Researcher: The target is the ATP synthase epsilon chain from Leptotrichiaceae: MAKSFNIEAITPSGVTFSTTAEFLKLRTVNGDIGIMADHMPLVTELSYGEMIVKQEKGEEVRYYIDGGFMEVNKERVLILGDEIIESSQIDIERAQREKEVEESKLSKLKEEEDIARANKKIQENLMKIKIGSR

The starting minibinder is: MSEEELEEKMEEAKESLEEILENKELSFEEKLRAFASLFHRFRRGVPEDVFPFFRKIFLEAFKEFVESE

The predicted pose of the binder on its target:
């Protein structure tokens, strides 16, 4: 019933998936955006967070995406991500350990740039845990 | 990082992106993978407070990559 469109997602490791979807929701640096068929052309940077793909048969698949870029045009949606992990594949225990390592560093750091980097890593791992626990 | 060091790193990013875009031996997919790998390197390798300058460089290059297909 709803129109569909093609999505291709690519990381440094290669094509992560290529699928037909009815709806795509993800975070841009300017906020969350929803994409449906015939969305106007758009090129934007993506923020880390949850990406939700409603596939043509009505199944929703959730991903953690660690930033990247998106192009929407009349032919397809292209997603270029740094890291794209399906929610069921997220190693929650690893994300928890990495978060704890960064937290333990935080009290010892003095430079603003080091503190900012550690805090960002903490938030990224918290997001992975949240997405993976759903 | 000093202003001079920042300008040098920004120019390095621009030159590396141009080399990827102009490489006629790479397919579009291969160019995108190289772009993603370079973005990953800079995202991890520069301080967070200056990364917005690189974000802009990479966004403009991404626009060129997708328009060149």

Modeller: All structures and binding effects here are computational predictions, with no experimental measurements behind them.

Researcher: Do the binder replacements Arg43 to Trp and Asp49 to Met reduce predicted affinity?

Modeller: Yes, sharply, so both are dropped. Arg43, in helix 2, forms salt bridges with the target's Asp66, Asp82 and Glu124, whereas Trp only leans against the target's Lys120. Met49, in helix 3, hardly reaches the target's Glu113. Losing the salt bridges is the likelier cause, though neither replacement is tested alone.

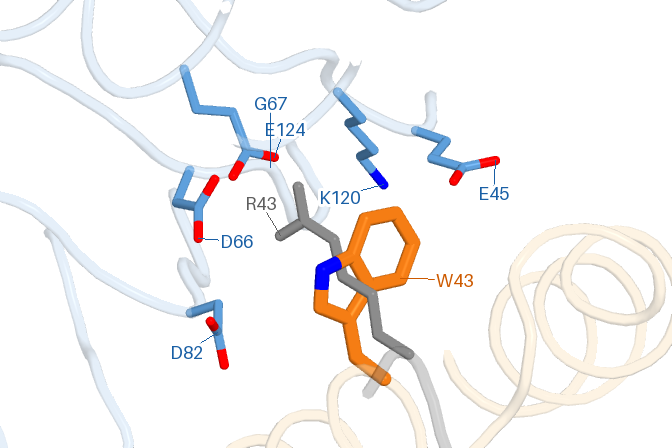
Binder Arg43 to Trp near target Asp66, Asp82, Lys120 and Glu124, with the old side chain gray, the new one orange and target residues blue. In every panel, a dashed line is a polar contact in that particular model; only those that persist from model to model count as bonds in the text.

Researcher: Up, down or flat: what do Arg33 to Thr and Arg43 to Lys do to predicted binding?

Modeller: Up, and this candidate becomes the parent sequence. Lys43 keeps the salt bridges to the target's Asp66 and Asp82 and the hydrogen bond to Asp66's backbone. It gives up Glu124 but avoids the nearby positive charge of Lys120. Thr33, also in helix 2, touches the target's Gly14 as Arg did. Either replacement could account for the gain.

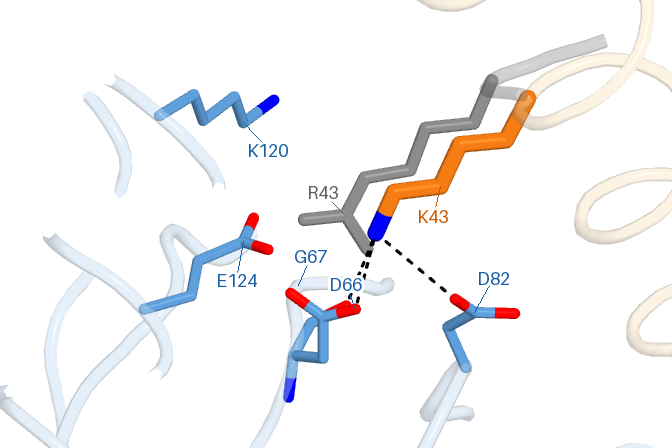
Binder Arg43 to Lys near target Asp66, Asp82, Lys120 and Glu124.

Researcher: Where is Phe35 to Gly with Phe62 to Asn predicted to land relative to the parent sequence?

Modeller: Far below it, with no reliable bound arrangement. Phe35 in helix 2 and Phe62 in helix 3 both cover the target's Phe69 and Leu80, and Phe62 also reaches its Val43, Met70, Glu71 and Leu78. Removing both rings probably strips the interface of its hydrophobic centre.

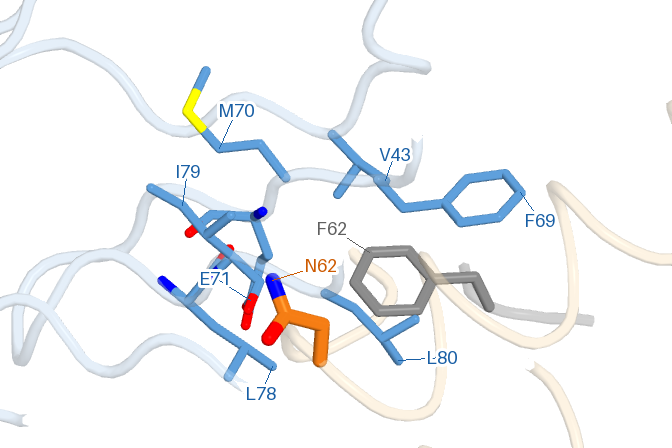
Binder Phe62 to Asn, laid onto the parent's pose, near target Val43, Phe69, Leu78 and Leu80.

Researcher: Tell me whether Leu59 to Phe affects modelled binding.

Modeller: It seems to: predicted binding improves, and Phe59 joins the parent sequence. From helix 3, Leu touches only the target's Phe69, while Phe also spreads across its strand residues Val43, Thr44 and Glu45. The broad ring probably covers surface that Leu leaves exposed.

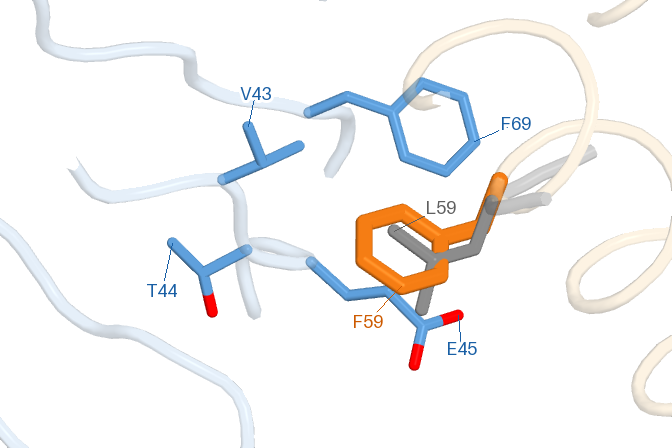
Binder Leu59 to Phe beside target Val43, Thr44, Glu45 and Phe69.

Researcher: Is Leu32 to Phe with Arg55 to Tyr a predicted improvement or a liability?

Modeller: A severe liability, leaving the binder's placement uncertain. In the parent, Leu32 in helix 2 sits against the target's Ile10, Leu78 and Leu80, and Arg55 in helix 3 pairs with its Glu45. Phe may crowd that patch, and Tyr cannot form the salt bridge, but their effects can't be separated.

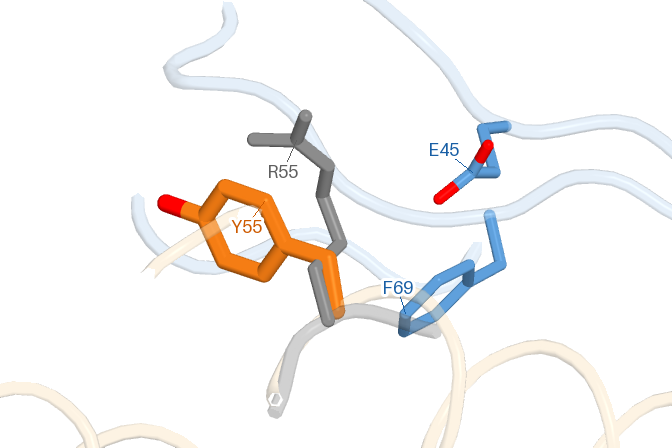
Binder Arg55 to Tyr, laid onto the parent's pose, near target Glu45 and Phe69.

Researcher: Does Asp49 to Ser reduce predicted affinity?

Modeller: No, it stays about the same, so Asp remains. Ser trades a like-charge approach to the target's Glu113 for a hydrogen bond. That looks favorable, but the binder's Lys43 also comes near the target's Lys120, which may offset it.

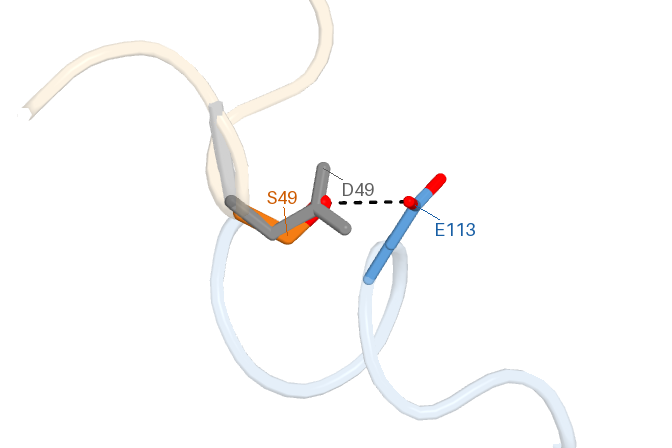
Binder Asp49 to Ser beside target Glu113.

Researcher: Up, down or flat in the predictions for Glu48 to Met with Lys63 to Phe?

Modeller: Flat, and neither is kept. Both sit in helix 3. Met48 gives up the salt bridge to the target's Lys120 and lies along its Glu113, Ala116, Arg117 and Lys120. Phe63 touches the target's Val43 just as Lys did. The added packing may merely compensate for the lost charge pair.

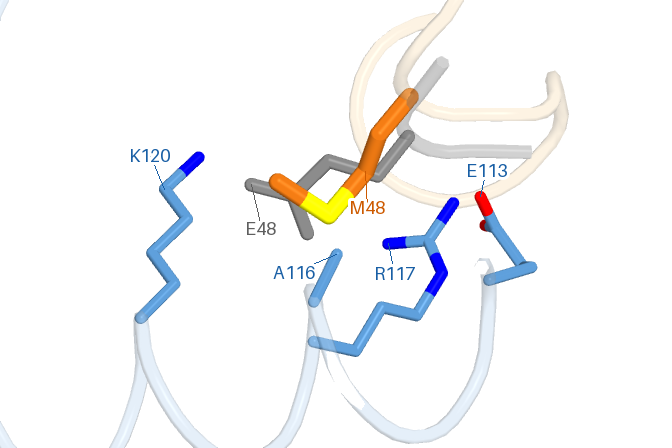
Binder Glu48 to Met near target Glu113, Ala116, Arg117 and Lys120.

Researcher: Where is Phe39 to Arg expected to land against the parent sequence?

Modeller: On par, so Phe stays. Arg still rests against the target's Phe69 from helix 2, suggesting that its long side chain can stand in for the ring. Elsewhere, the binder's Glu48 gains a salt bridge to the target's Arg117, while its Lys43 loses a backbone hydrogen bond.

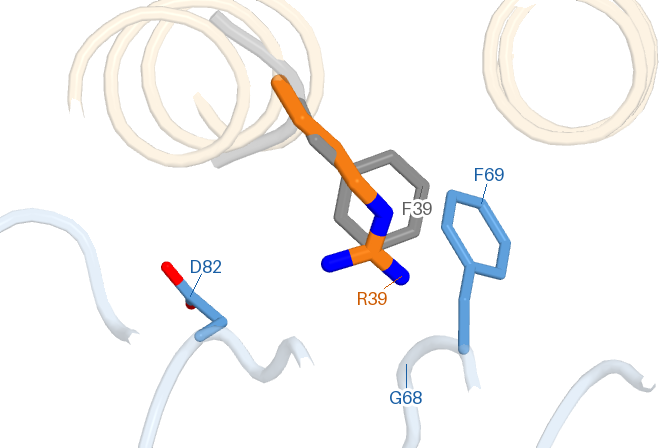
Binder Phe39 to Arg near target Gly68, Phe69 and Asp82.

Researcher: Tell me whether Ala36 to Ile with Phe65 to Tyr affects predicted binding.

Modeller: It doesn't appear to, and the parent stands. Ala36, in helix 2, nestles against the target's Thr11, Pro12 and Leu80. Ile extends to its Phe69, Gly81 and Asp82, but the binder's Thr33 loses touch with the target's Gly14. Position 65, in helix 3, makes no lasting target contact with either ring.

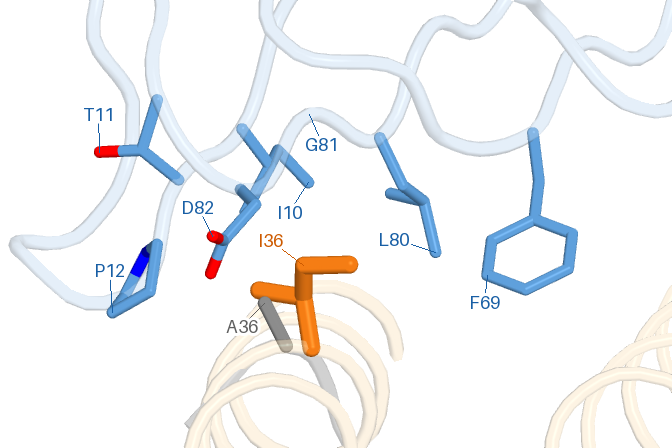
Binder Ala36 to Ile among target Thr11, Pro12, Phe69, Leu80, Gly81 and Asp82.

Researcher: Does Leu32 to Gly improve modelled binding, or is it a liability?

Modeller: Neither; it's predicted to be neutral and isn't adopted. Gly loses the target's Leu78 and only grazes its Ile10 and Leu80. The binder's Phe65 now meets that Leu80, and its Phe39 meets the target's Asp82, so other side chains may take up the slack.

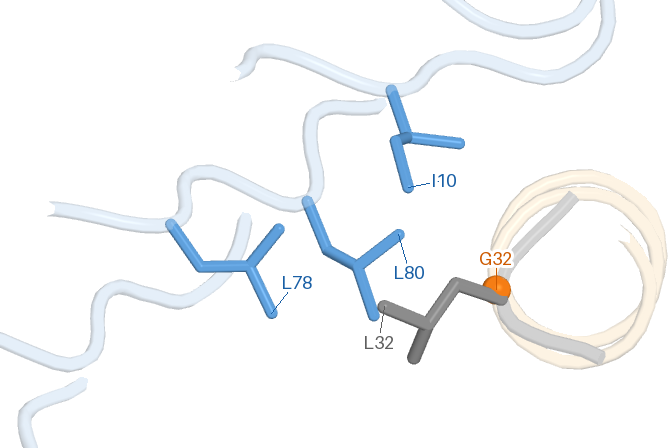
Binder Leu32 to Gly near target Ile10, Leu78 and Leu80.

Researcher: Does Ala36 to Arg reduce predicted affinity?

Modeller: Yes, greatly, so Ala stays. Arg gains a salt bridge to the target's Asp82 and a hydrogen bond to its Gly81 backbone. However, the binder's Glu29, Thr33 and Phe62 lose contact with the target's Glu8, Gly14 and Leu78, respectively. A long, charged side chain in this snug spot probably disturbs the surrounding fit.

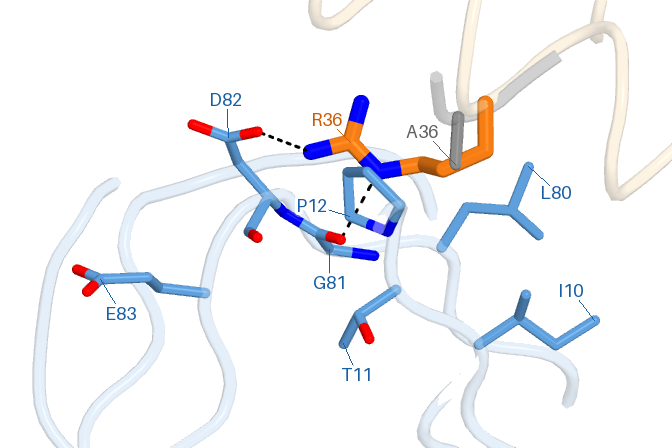
Binder Ala36 to Arg near target Pro12, Leu80, Gly81 and Asp82.

Researcher: Up, down or flat for predicted binding with Ala36 to Ile and Glu48 to Ile?

Modeller: Flat, leaving the parent unchanged. Ile36 again widens its footprint while the binder's Thr33 loses the target's Gly14. Ile48 exchanges the salt bridge with the target's Lys120 for contact with its Glu113, Ala116 and Arg117. Touching more surface evidently need not help.

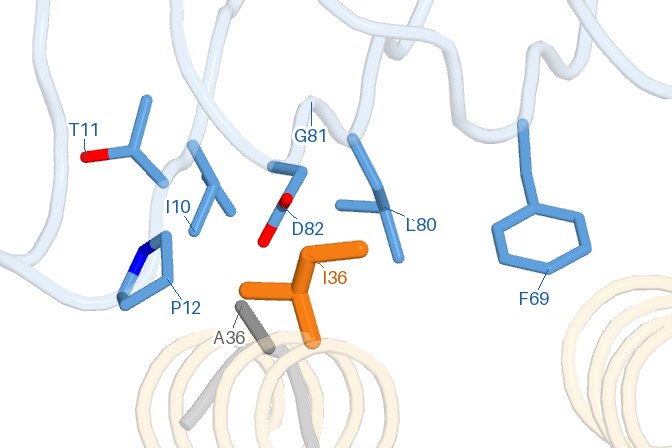
Binder Ala36 to Ile near target Thr11, Pro12, Phe69, Leu80 and Gly81.

Researcher: Where do the predictions put Thr33 to Tyr with Glu48 to Asp, relative to the parent sequence?

Modeller: Below it, so both are discarded. Tyr33 keeps the target's Gly14, reaches its Ile10 and hydrogen-bonds to its Thr16. Asp48 pairs with the target's Lys121 instead of Lys120. Meanwhile the binder's Glu29, Leu32 and Ala36 lose contacts, which suggests helix 2 sits less well, though either replacement could be responsible.

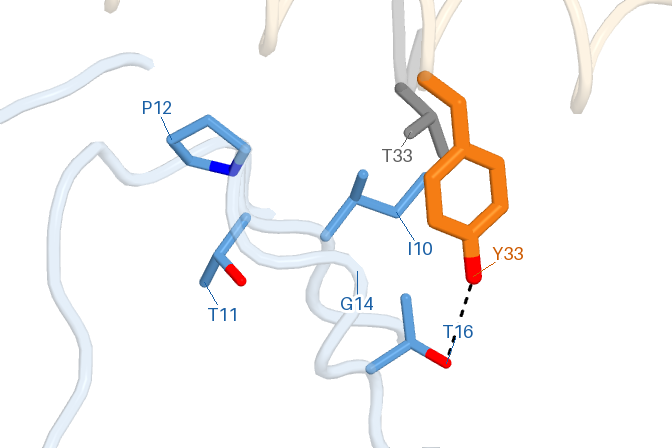
Binder Thr33 to Tyr near target Ile10, Gly14 and Thr16.

Researcher: Tell me whether Phe35 to Trp with Phe58 to Glu affects modelled binding.

Modeller: It seems to: predicted binding weakens greatly, and neither is retained. Trp35 keeps the target's Leu80 but loses its Phe69, which the binder's Phe39 also loses. Glu58, in helix 3, still touches Phe69 but puts a charge where a ring was. Together they probably break up the aromatic cluster around that target residue.

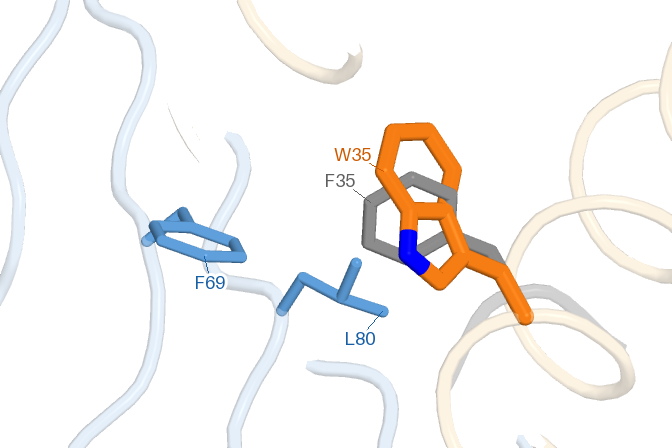
Binder Phe35 to Trp near target Phe69 and Leu80.

Researcher: Is Phe28 to Gln with Val66 to Tyr expected to improve binding, or is it a liability?

Modeller: It's a large predicted liability, so the parent stays. Phe28, in helix 2, lies against the target's Leu78, whereas Gln only brushes its Arg76. Tyr66, in helix 3, meets the target's Glu71 as Val did. The lost hydrophobic contact may be the cost, but Tyr's bulk could also matter.

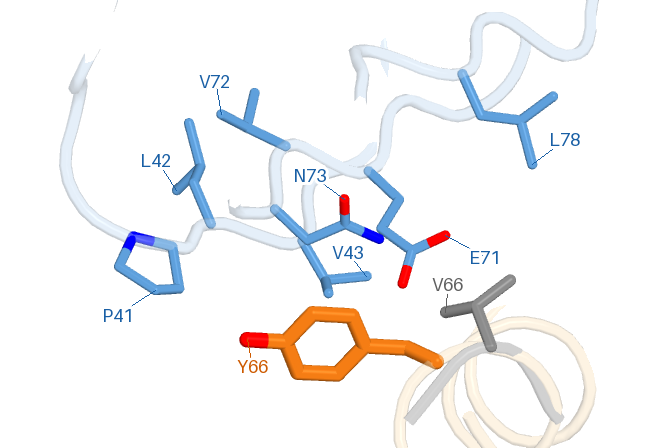
Binder Val66 to Tyr near target Val43, Glu71 and Leu78.

Researcher: Do Glu48 to Gln and Phe59 to Tyr reduce predicted affinity?

Modeller: No, it holds level, and neither is carried forward. Tyr59 preserves the ring's contacts and adds a hydrogen bond to the backbone of the target's Val43. Gln48 drops the salt bridge with the target's Lys120 and lies against its Glu113 and Arg117. Position 59 appears to accept either ring.

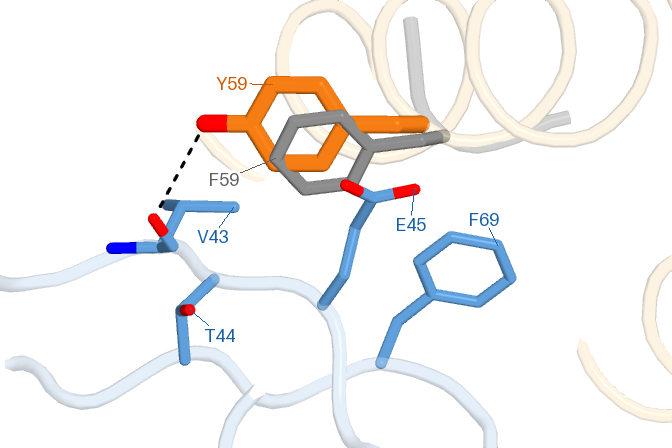
Binder Phe59 to Tyr beside target Val43, Thr44, Glu45 and Phe69.

Researcher: Up, down or flat: how do Glu48 to Asp and Phe62 to His affect predicted binding?

Modeller: Far down, with no dependable placement on the target. His is smaller and more polar than Phe, so probably suits the hydrophobic patch around the target's Phe69, Leu78 and Leu80 poorly. Asp48 may contribute too, since it also appears in the weaker Tyr33 candidate.

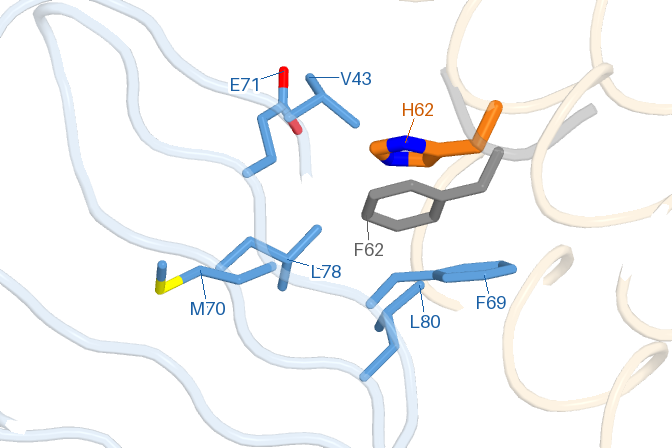
Binder Phe62 to His near target Val43, Phe69, Leu78 and Leu80.

Researcher: Which design comes out best overall?

Modeller: The one carrying Arg33 to Thr, Arg43 to Lys and Leu59 to Phe. It is predicted to bind far better than the starting design, with a confidently modelled interface.

Its sequence is: MSEEELEEKMEEAKESLEEILENKELSFEEKLTAFASLFHRFKRGVPEDVFPFFRKIFFEAFKEFVESE

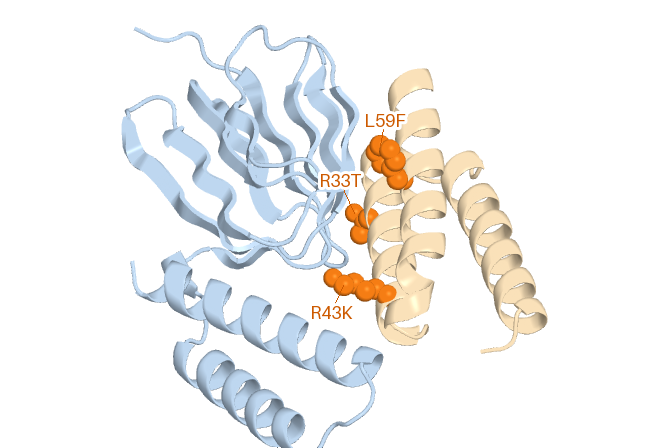
The final complex, with the target pale blue, the binder pale orange and side chains that differ from the start as orange spheres.

Researcher: What does this target want from a binder?

Modeller: The predictions favor aromatic cover over the target's Phe69, Leu78, Leu80 and Val43, supplied by Phe at binder positions 28, 35, 58, 59 and 62. Only the benefit at 59 is isolated; evidence for the others comes from paired replacements. They also favor a positive residue at binder position 43 facing the target's Asp66 and Asp82, with Lys43 and Thr33 doing better together than the original arginines. Binder position 36 suits Ala or Ile, and Arg55 is worth keeping opposite the target's Glu45, though it is never changed alone.

On the binder, Gly32, Arg39 and Ser49 are tolerated, as are Met, Ile and Gln at 48 in the pairs tried, but none brings a predicted gain. The predictions argue against Arg at 36 and, less directly, against Asp at 48, polar residues in the aromatic cluster, and new contacts that come at the expense of the surrounding fit.